Scientist: The target is a bacterial YolD-like family protein.

Target sequence: MSDAIKGVRAKIRWKPTSAMHHLQKRKSRGHLPPDATLEDYEKIILKVLSDKSAQVYRYWYNRVPYVTVIAVVQNKQWLVMFNYDGIMESCFVLERPQQYLAKPGFEWIGFLREVDNEL

Starting binder: PSSFAEYLRERRARGDDYEEVARELARALRRRQQQGGQGEESRREIEEIEQALAFYDALMGEDEEE

Predicted starting complex, target first:
């Protein structure tokens, strides 16, 4: 888990068309300004992954694990999800985090400072 | 793709639109629930589609909520 987090911090990697699709959706939902760039969006991802108090979950789909990191950035609660190869899956705002995290498949891991210290 | 699981992996690797994939999965689920057999294979396919829908729902966060 720690290696995947370090990998995304070093370089945010997206699937072919994924980054622009996610960016456009965030703008259409009002989570980002209409003139936000991919760089603006990726800065939010990096802020989430650098917040020592960020919450870390593992999400399970079909026995495949995904890293989920949640932190407040600019008064919004952001979620970042990526696979263990360090490739982005999603990044969005949660208005109802308790309801979202009640979905099947989430496992509480700890705070980011704790995950970073577990080598 | 030789199986439904392989089809889903290919869609994810391409980064296909999550809403479009979810709509296709919902149609596939409805079709199988209406016309599919009642055996173990049909039940397993339905479960796979339901799990995939839950995954894409998680990936879209709250975007699909009205």
């Amino acid at each position: 888990m720690s290696d995947a987090i370090k990998g995304v911090r070093a370089k945010i990697r997206w699937k072919p068309t994924s980054a622009m699709h996610h960016l456009q959706k965030r703008k259409s939902r009002g989570h980002l300004p209409p003139d936000a760039t991919l760089e603006d969006y990726e800065k939010i991802i990096l802020k989430v992954l650098s917040d020592k108090s960020a919450q870390v979950y593992r999400y399970w789909y079909n026995r495949v694990p995904y890293v989920t990191v949640i932190a407040v950035v600019q008064n919004k609660q952001w979620l970042v999800m990526f696979n263990y190869d360090g490739i982005m899956e999603s990044c969005f705002v949660l208005e109802r985090p308790q309801q979202y995290l009640a979905k099947p498949g989430f496992e509480w891991i700890g705070f980011l400072r704790e995950v970073d210290n577990e080598l | 793709p030789s199986s439904f699981a392989e089809y889903l992996r290919e869609r994810r690797a391409r980064g296909d639109d999550y809403e479009e994939v979810a709509r296709e999965l919902a149609r596939a689920l409805r079709r199988r629930q209406q016309q599919g057999g009642q055996g173990e294979e049909s039940r397993r396919e339905i479960e796979e589609i339901e799990q995939a829908l839950a995954f894409y729902d998680a990936l879209m966060g709250e975007d699909e909520e009205e």

All structures here are modelled, so every effect on binding is a prediction rather than a measurement.

If I introduce R9A+D57E, does predicted binding go down?

Colleague: No, it goes up, and this variant becomes the incumbent. Binder position 9, in helix 1, has no steady target contact either way. In helix 3, E57 only grazes the target's K103, where D57 made a salt bridge. Binder A5 and A52 now pack against target N62 and Y61, respectively, but nothing singles out which change helps.

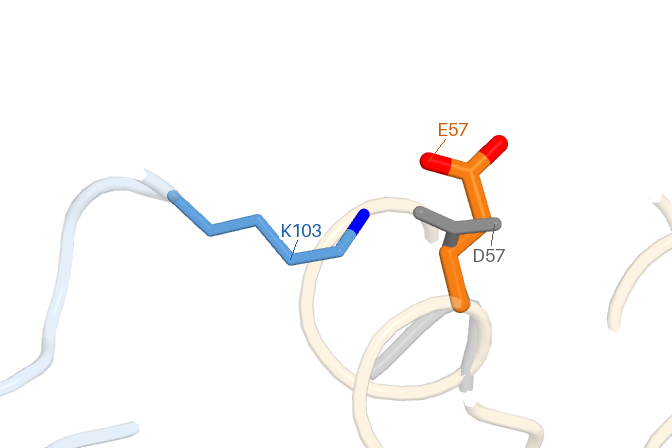
D57E beside target K103, with the old side chain gray, the new one orange and the target's residues blue. These views use one predicted model apiece and draw its polar contacts as dashes; the discussion ignores those that don't recur across predictions.

Scientist: Determine whether modelled binding rises after F55Y+E65K.

Colleague: No, it falls sharply, and the binder adopts a different pose. Its F55, in helix 3, lay against the target's aromatic Y59, Y61 and Y66; Y55 sits at target P16 instead. In the binder's tail, E65 paired with target R96, whereas K65 occupies the aromatic patch and pairs with target E89. Either the added hydroxyl or the reversed charge could upset the original arrangement.

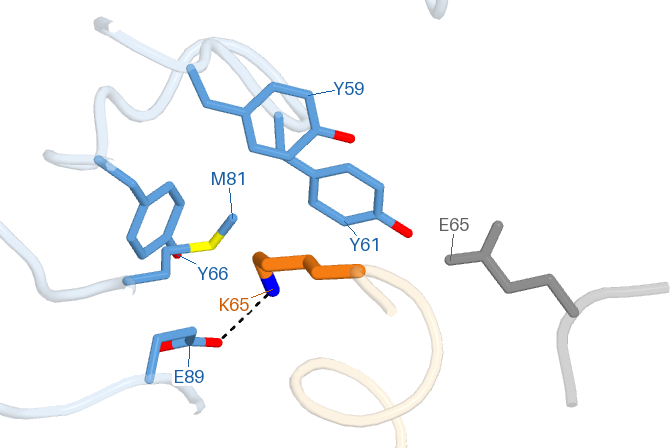
E65K, with the old binder laid onto the new pose, among target Y59, Y61, Y66, M81 and E89.

Scientist: What's your best estimate of whether A58V+M60T strengthens, weakens or preserves binding?

Colleague: Weakens, by this estimate. Both are in binder helix 3. V58 keeps alanine's contact with target Y59 and its backbone hydrogen bond to Y100, and also reaches M81 and F106. Position 60 only brushes target F92 with either side chain. The packing of binder A5 and A52 is lost. Threonine suits helices less well than methionine, which may contribute.

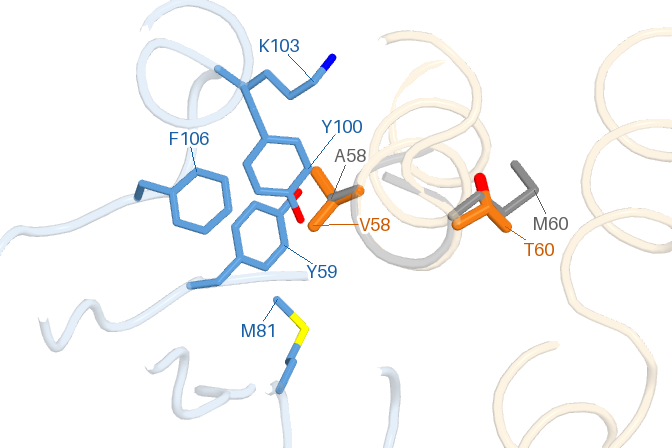
A58V+M60T, with target Y59, M81, Y100, K103 and F106.

Scientist: I'd welcome your opinion on whether E6R+E19D pushes predicted affinity up or down.

Colleague: Down, a long way. Binder position 6, in helix 1, makes no steady contact, and D19, in helix 2, retains the salt bridge to target K25. Elsewhere, binder A5 and A52 lose their packing, and binder E62 leaves target L94 while gaining salt bridges to K25 and R29. The changed residues' own contacts don't explain so large a drop.

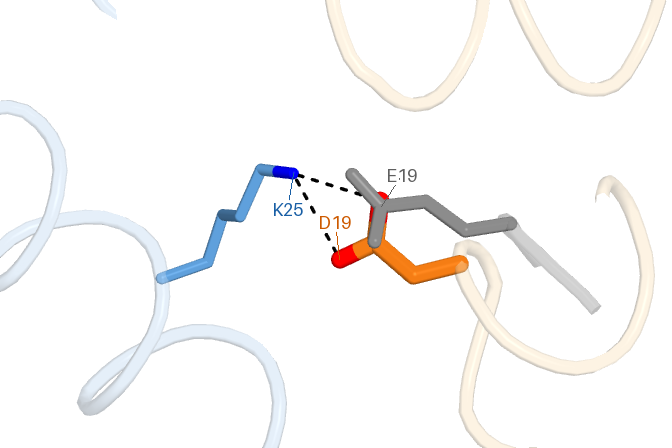
E19D beside target K25.

Scientist: What does A58V+M60V do to the computed affinity?

Colleague: Lowers it. Binder V58 again adds target M81 and F106, V60 hardly meets target F92, and binder E65 loses its salt bridge to target R96. Both A58V variants so far also put a β-branched residue at 60, so the cost could lie at either position.

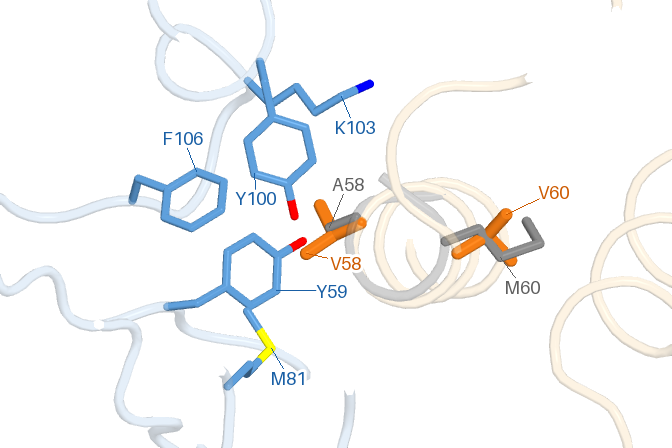
A58V+M60V, with target Y59, M81, Y100, K103 and F106.

Scientist: And if I introduce A58M+D63K, does predicted binding go down?

Colleague: Yes, it drops steeply. Binder M58 packs against target Y59, M81, Y100 and F106. But in the tail, D63 had salt bridges to target R26 and R29, and K63 makes only a backbone hydrogen bond to target R96. Binder E65 also loses its salt bridge. Replacing an acid that faces arginines with a positive charge is the likelier problem, though methionine isn't cleared.

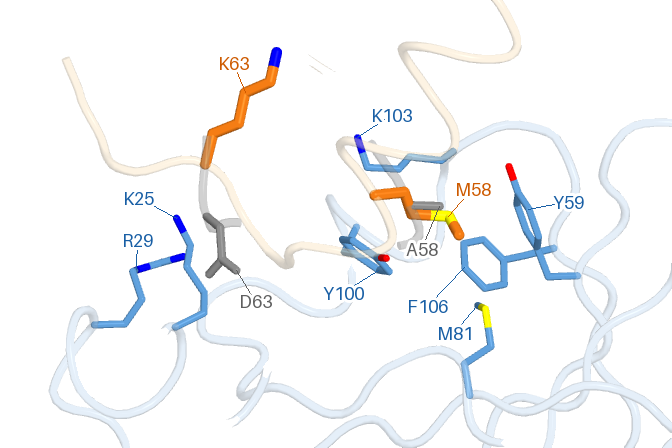
A58M+D63K, with target residues including K25, R29, Y59, M81 and F106.

Scientist: Determine whether modelled binding rises after S3P+A58V.

Colleague: Yes, it rises, making this the new incumbent. Binder position 3 has no steady target contact, though proline often fits at the start of a helix. V58 again extends its nonpolar packing to target M81 and F106. Binder R12 regains a backbone hydrogen bond to target K15, and binder Y18 packs on target E89. The earlier valine variants may have suffered from replacing M60, or the proline may be what helps here.

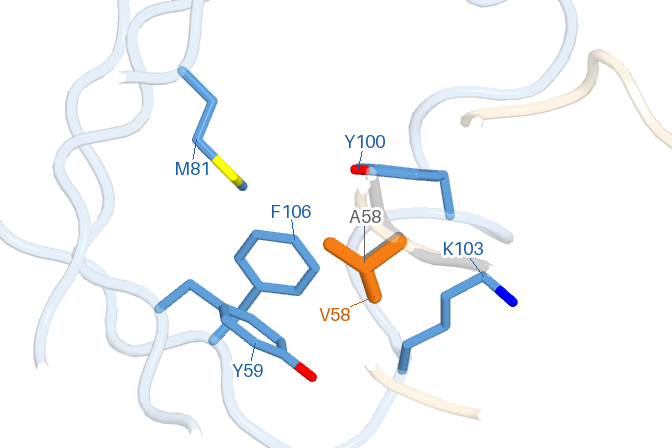
A58V, with target Y59, M81, Y100, K103 and F106.

Scientist: By your best estimate, does R12F+A13E+M60T strengthen, weaken or preserve binding?

Colleague: Weakens it greatly, by this estimate. In binder helix 1, F12 loses the backbone hydrogen bond to target K15, while E13 forms a salt bridge with that lysine, which A13 merely skirted. T60 stays marginal at target F92. The pose shifts, and binder Y18 loses its packing and a hydrogen bond at target E89. The added charge pairing apparently can't offset the rearrangement.

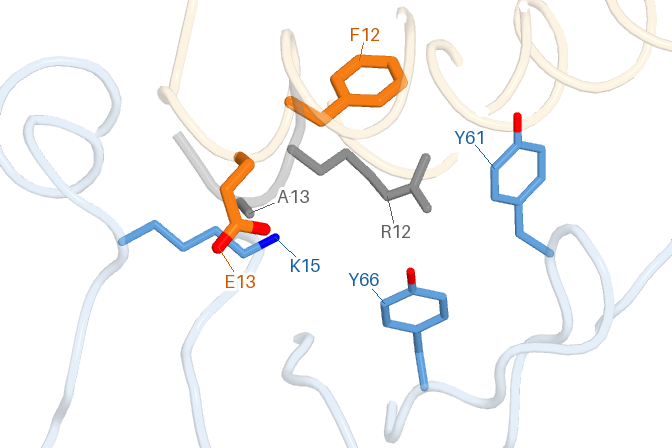
R12F+A13E, with target K15, Y61 and Y66.

Scientist: In your opinion, does E19R+E62R push predicted affinity up or down?

Colleague: Down. Binder position 19 is only in glancing contact with target K25, before and after. In the tail, E62 packed on target L94 and E95 and hydrogen bonded with R29 and the backbone of E95 and R96. R62 trades all that for a backbone hydrogen bond to target K103, and binder D63 loses its salt bridges to R26 and R29. Added positive charge probably suits this basic surface poorly.

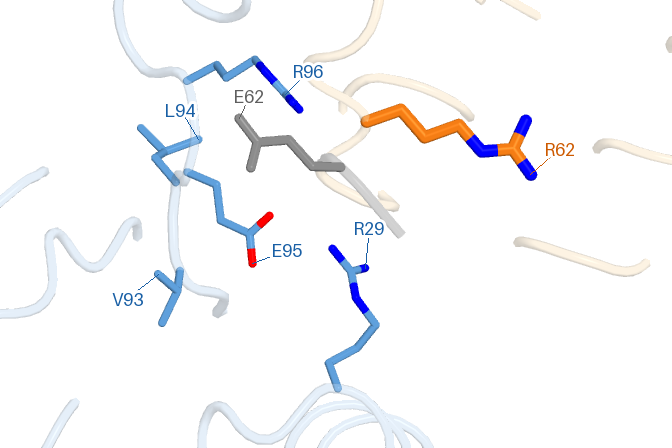
E62R, with target R29 and V93 through R96.

Scientist: What does E19D+E64V do to the computed affinity?

Colleague: Nothing meaningful; it holds steady, and the incumbent stays. Binder D19 makes a salt bridge with target K25, while tail position 64 has no steady contact either way. Binder E62 gains salt bridges to target K25 and R29 but loses L94, and binder V58 slips off target M81. The gains and losses may simply cancel.

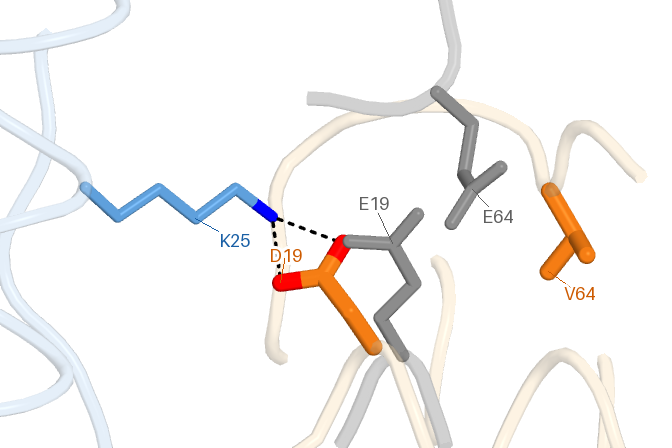
E19D+E64V, with target K25.

Scientist: So if I introduce A52D+F55W, does predicted binding go down?

Colleague: Yes, it drops heavily. In binder helix 3, D52 hydrogen bonds to target Y61 where alanine packed against it. W55 keeps target Y61 and Y66, hydrogen bonding to the latter, but loses Y59, and binder V58 loses target M81. I infer that this patch prefers close nonpolar fit to extra polar bonds, though either change could be responsible.

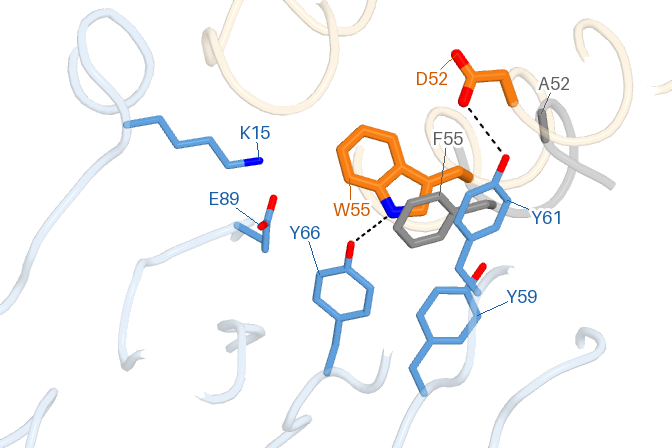
A52D+F55W, with target K15, Y59, Y61, Y66 and E89.

Scientist: Determine whether modelled binding rises after E6R+E19D+M60T.

Colleague: No, it falls. Binder R6 has no steady contact, D19 pairs with target K25, and T60 just brushes target K25 and F92. Binder Y18 stops packing on target E89. These contacts explain little, but every variant replacing M60 has lost ground, so it may support the binder's own shape.

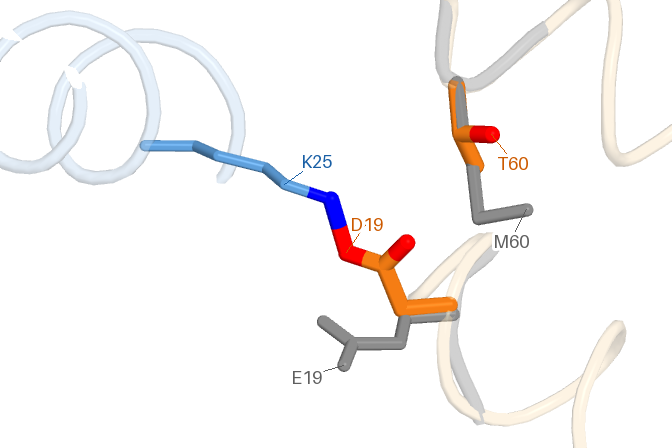
E19D+M60T, with target K25.

Scientist: Could you estimate whether Y18N+G61Y strengthens, weakens or preserves binding?

Colleague: Weakens it markedly, by this estimate. Y18, in binder helix 2, packed on target H22 and E89 and hydrogen bonded to E89's side chain and backbone; the shorter asparagine scarcely reaches them. Just past helix 3, the new tyrosine at 61 packs on target F92, L94 and Y100, where glycine made little contact. But neighbouring binder E62 loses its hold on target R29, L94 and the E95 backbone. The variant may both remove an anchor and crowd the tail.

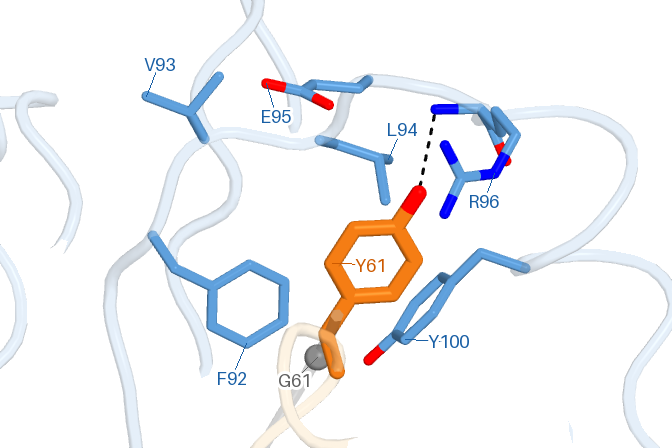
G61Y, with target F92 through R96 and Y100.

Scientist: I'd welcome your view on whether F55L+E62A moves predicted affinity up or down.

Colleague: Down, and by a lot. Binder L55 keeps only target Y61 from the aromatic patch, plausibly because it lacks phenylalanine's broad ring. Binder A62 gives up glutamate's contacts and merely grazes target K103, and binder D63 again loses its arginine salt bridges. That also happened with E62R, suggesting that E62 positions its neighbour.

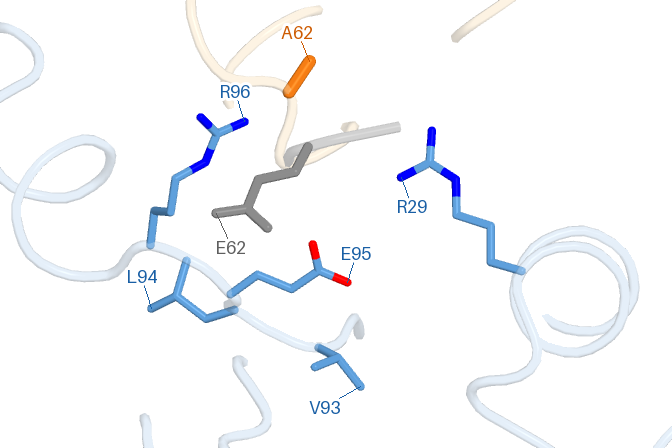
E62A, with target R29 and V93 through R96.

Scientist: What does L59F+E65N do to the computed affinity?

Colleague: Lowers it substantially. In binder helix 3, F59 keeps leucine's backbone hydrogen bond to target S90 and adds packing on target Y59, Y66, M81 and E89. However, neutral N65 loses the salt bridge to target R96, and binder Y18 no longer packs on E89. The lost charge could be the cause, or the ring could crowd the interface.

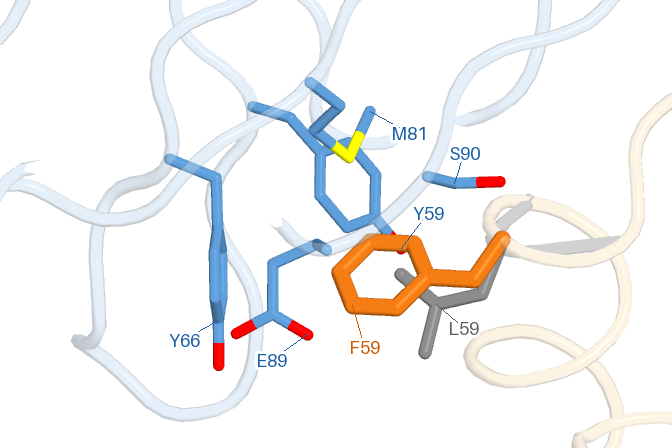
L59F, with target Y59, Y66, M81, E89 and S90.

Scientist: If I introduce A5G+E6R+L25A, does predicted binding go down?

Colleague: No, it goes up, and this becomes the incumbent. Binder A5 only grazed target N62, and none of the new residues, G5 and R6 in helix 1 or A25 in helix 2, has a steady target contact. Binder R14 and G15 gain backbone hydrogen bonds to target T17, while V58 loses target M81. The effect looks indirect, perhaps a resettling of the helices. It also shows that R6 can be tolerated in the right company.

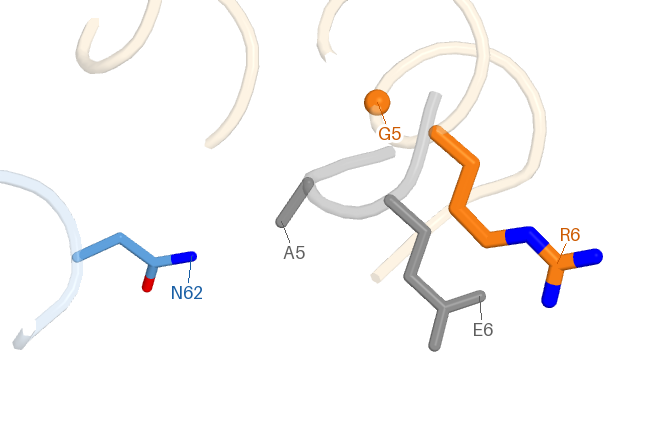
A5G+E6R, with target N62.

Scientist: Which design is best overall?

Colleague: That last one, carrying S3P, A5G, E6R, R9A, L25A, D57E and A58V. It is predicted to bind far better than the start, with a confidently modelled interface.

Final binder: PSPFGRYLAERRARGDDYEEVAREAARALRRRQQQGGQGEESRREIEEIEQALAFYEVLMGEDEEE

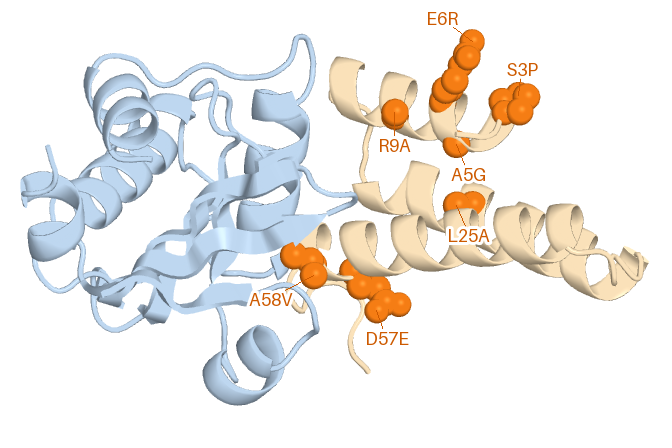
The final complex, with the target pale blue, the binder pale orange and side chains that differ from the start as orange spheres.

Scientist: What does this target want from a binder?

Colleague: The predictions favor phenylalanine at binder 55 against target Y59, Y61 and Y66, a compact nonpolar residue such as valine at 58 beside target Y59 and F106, and tyrosine at 18 against target H22 and E89. They favor an acidic tail, with E62 at target R29 and the L94 to R96 loop, D63 at R26 and R29, and E65 at R96. Either acid seems workable at binder 19, facing target K25. Backbone hydrogen bonds complete the interface, from binder 12, 14 and 15 to target K15 and T17, and from binder 58 and 59 to target Y100 and S90.

Changes always came in groups, so the cautions are inferences: avoid neutralizing or reversing the charges at binder 62, 63 and 65, replacing Y18, F55 or M60, or adding bulk at 58, 59 or 61. Extra contacts often accompanied weaker predicted binding, while every improvement kept the aromatic anchors and acidic tail and included a change away from the interface.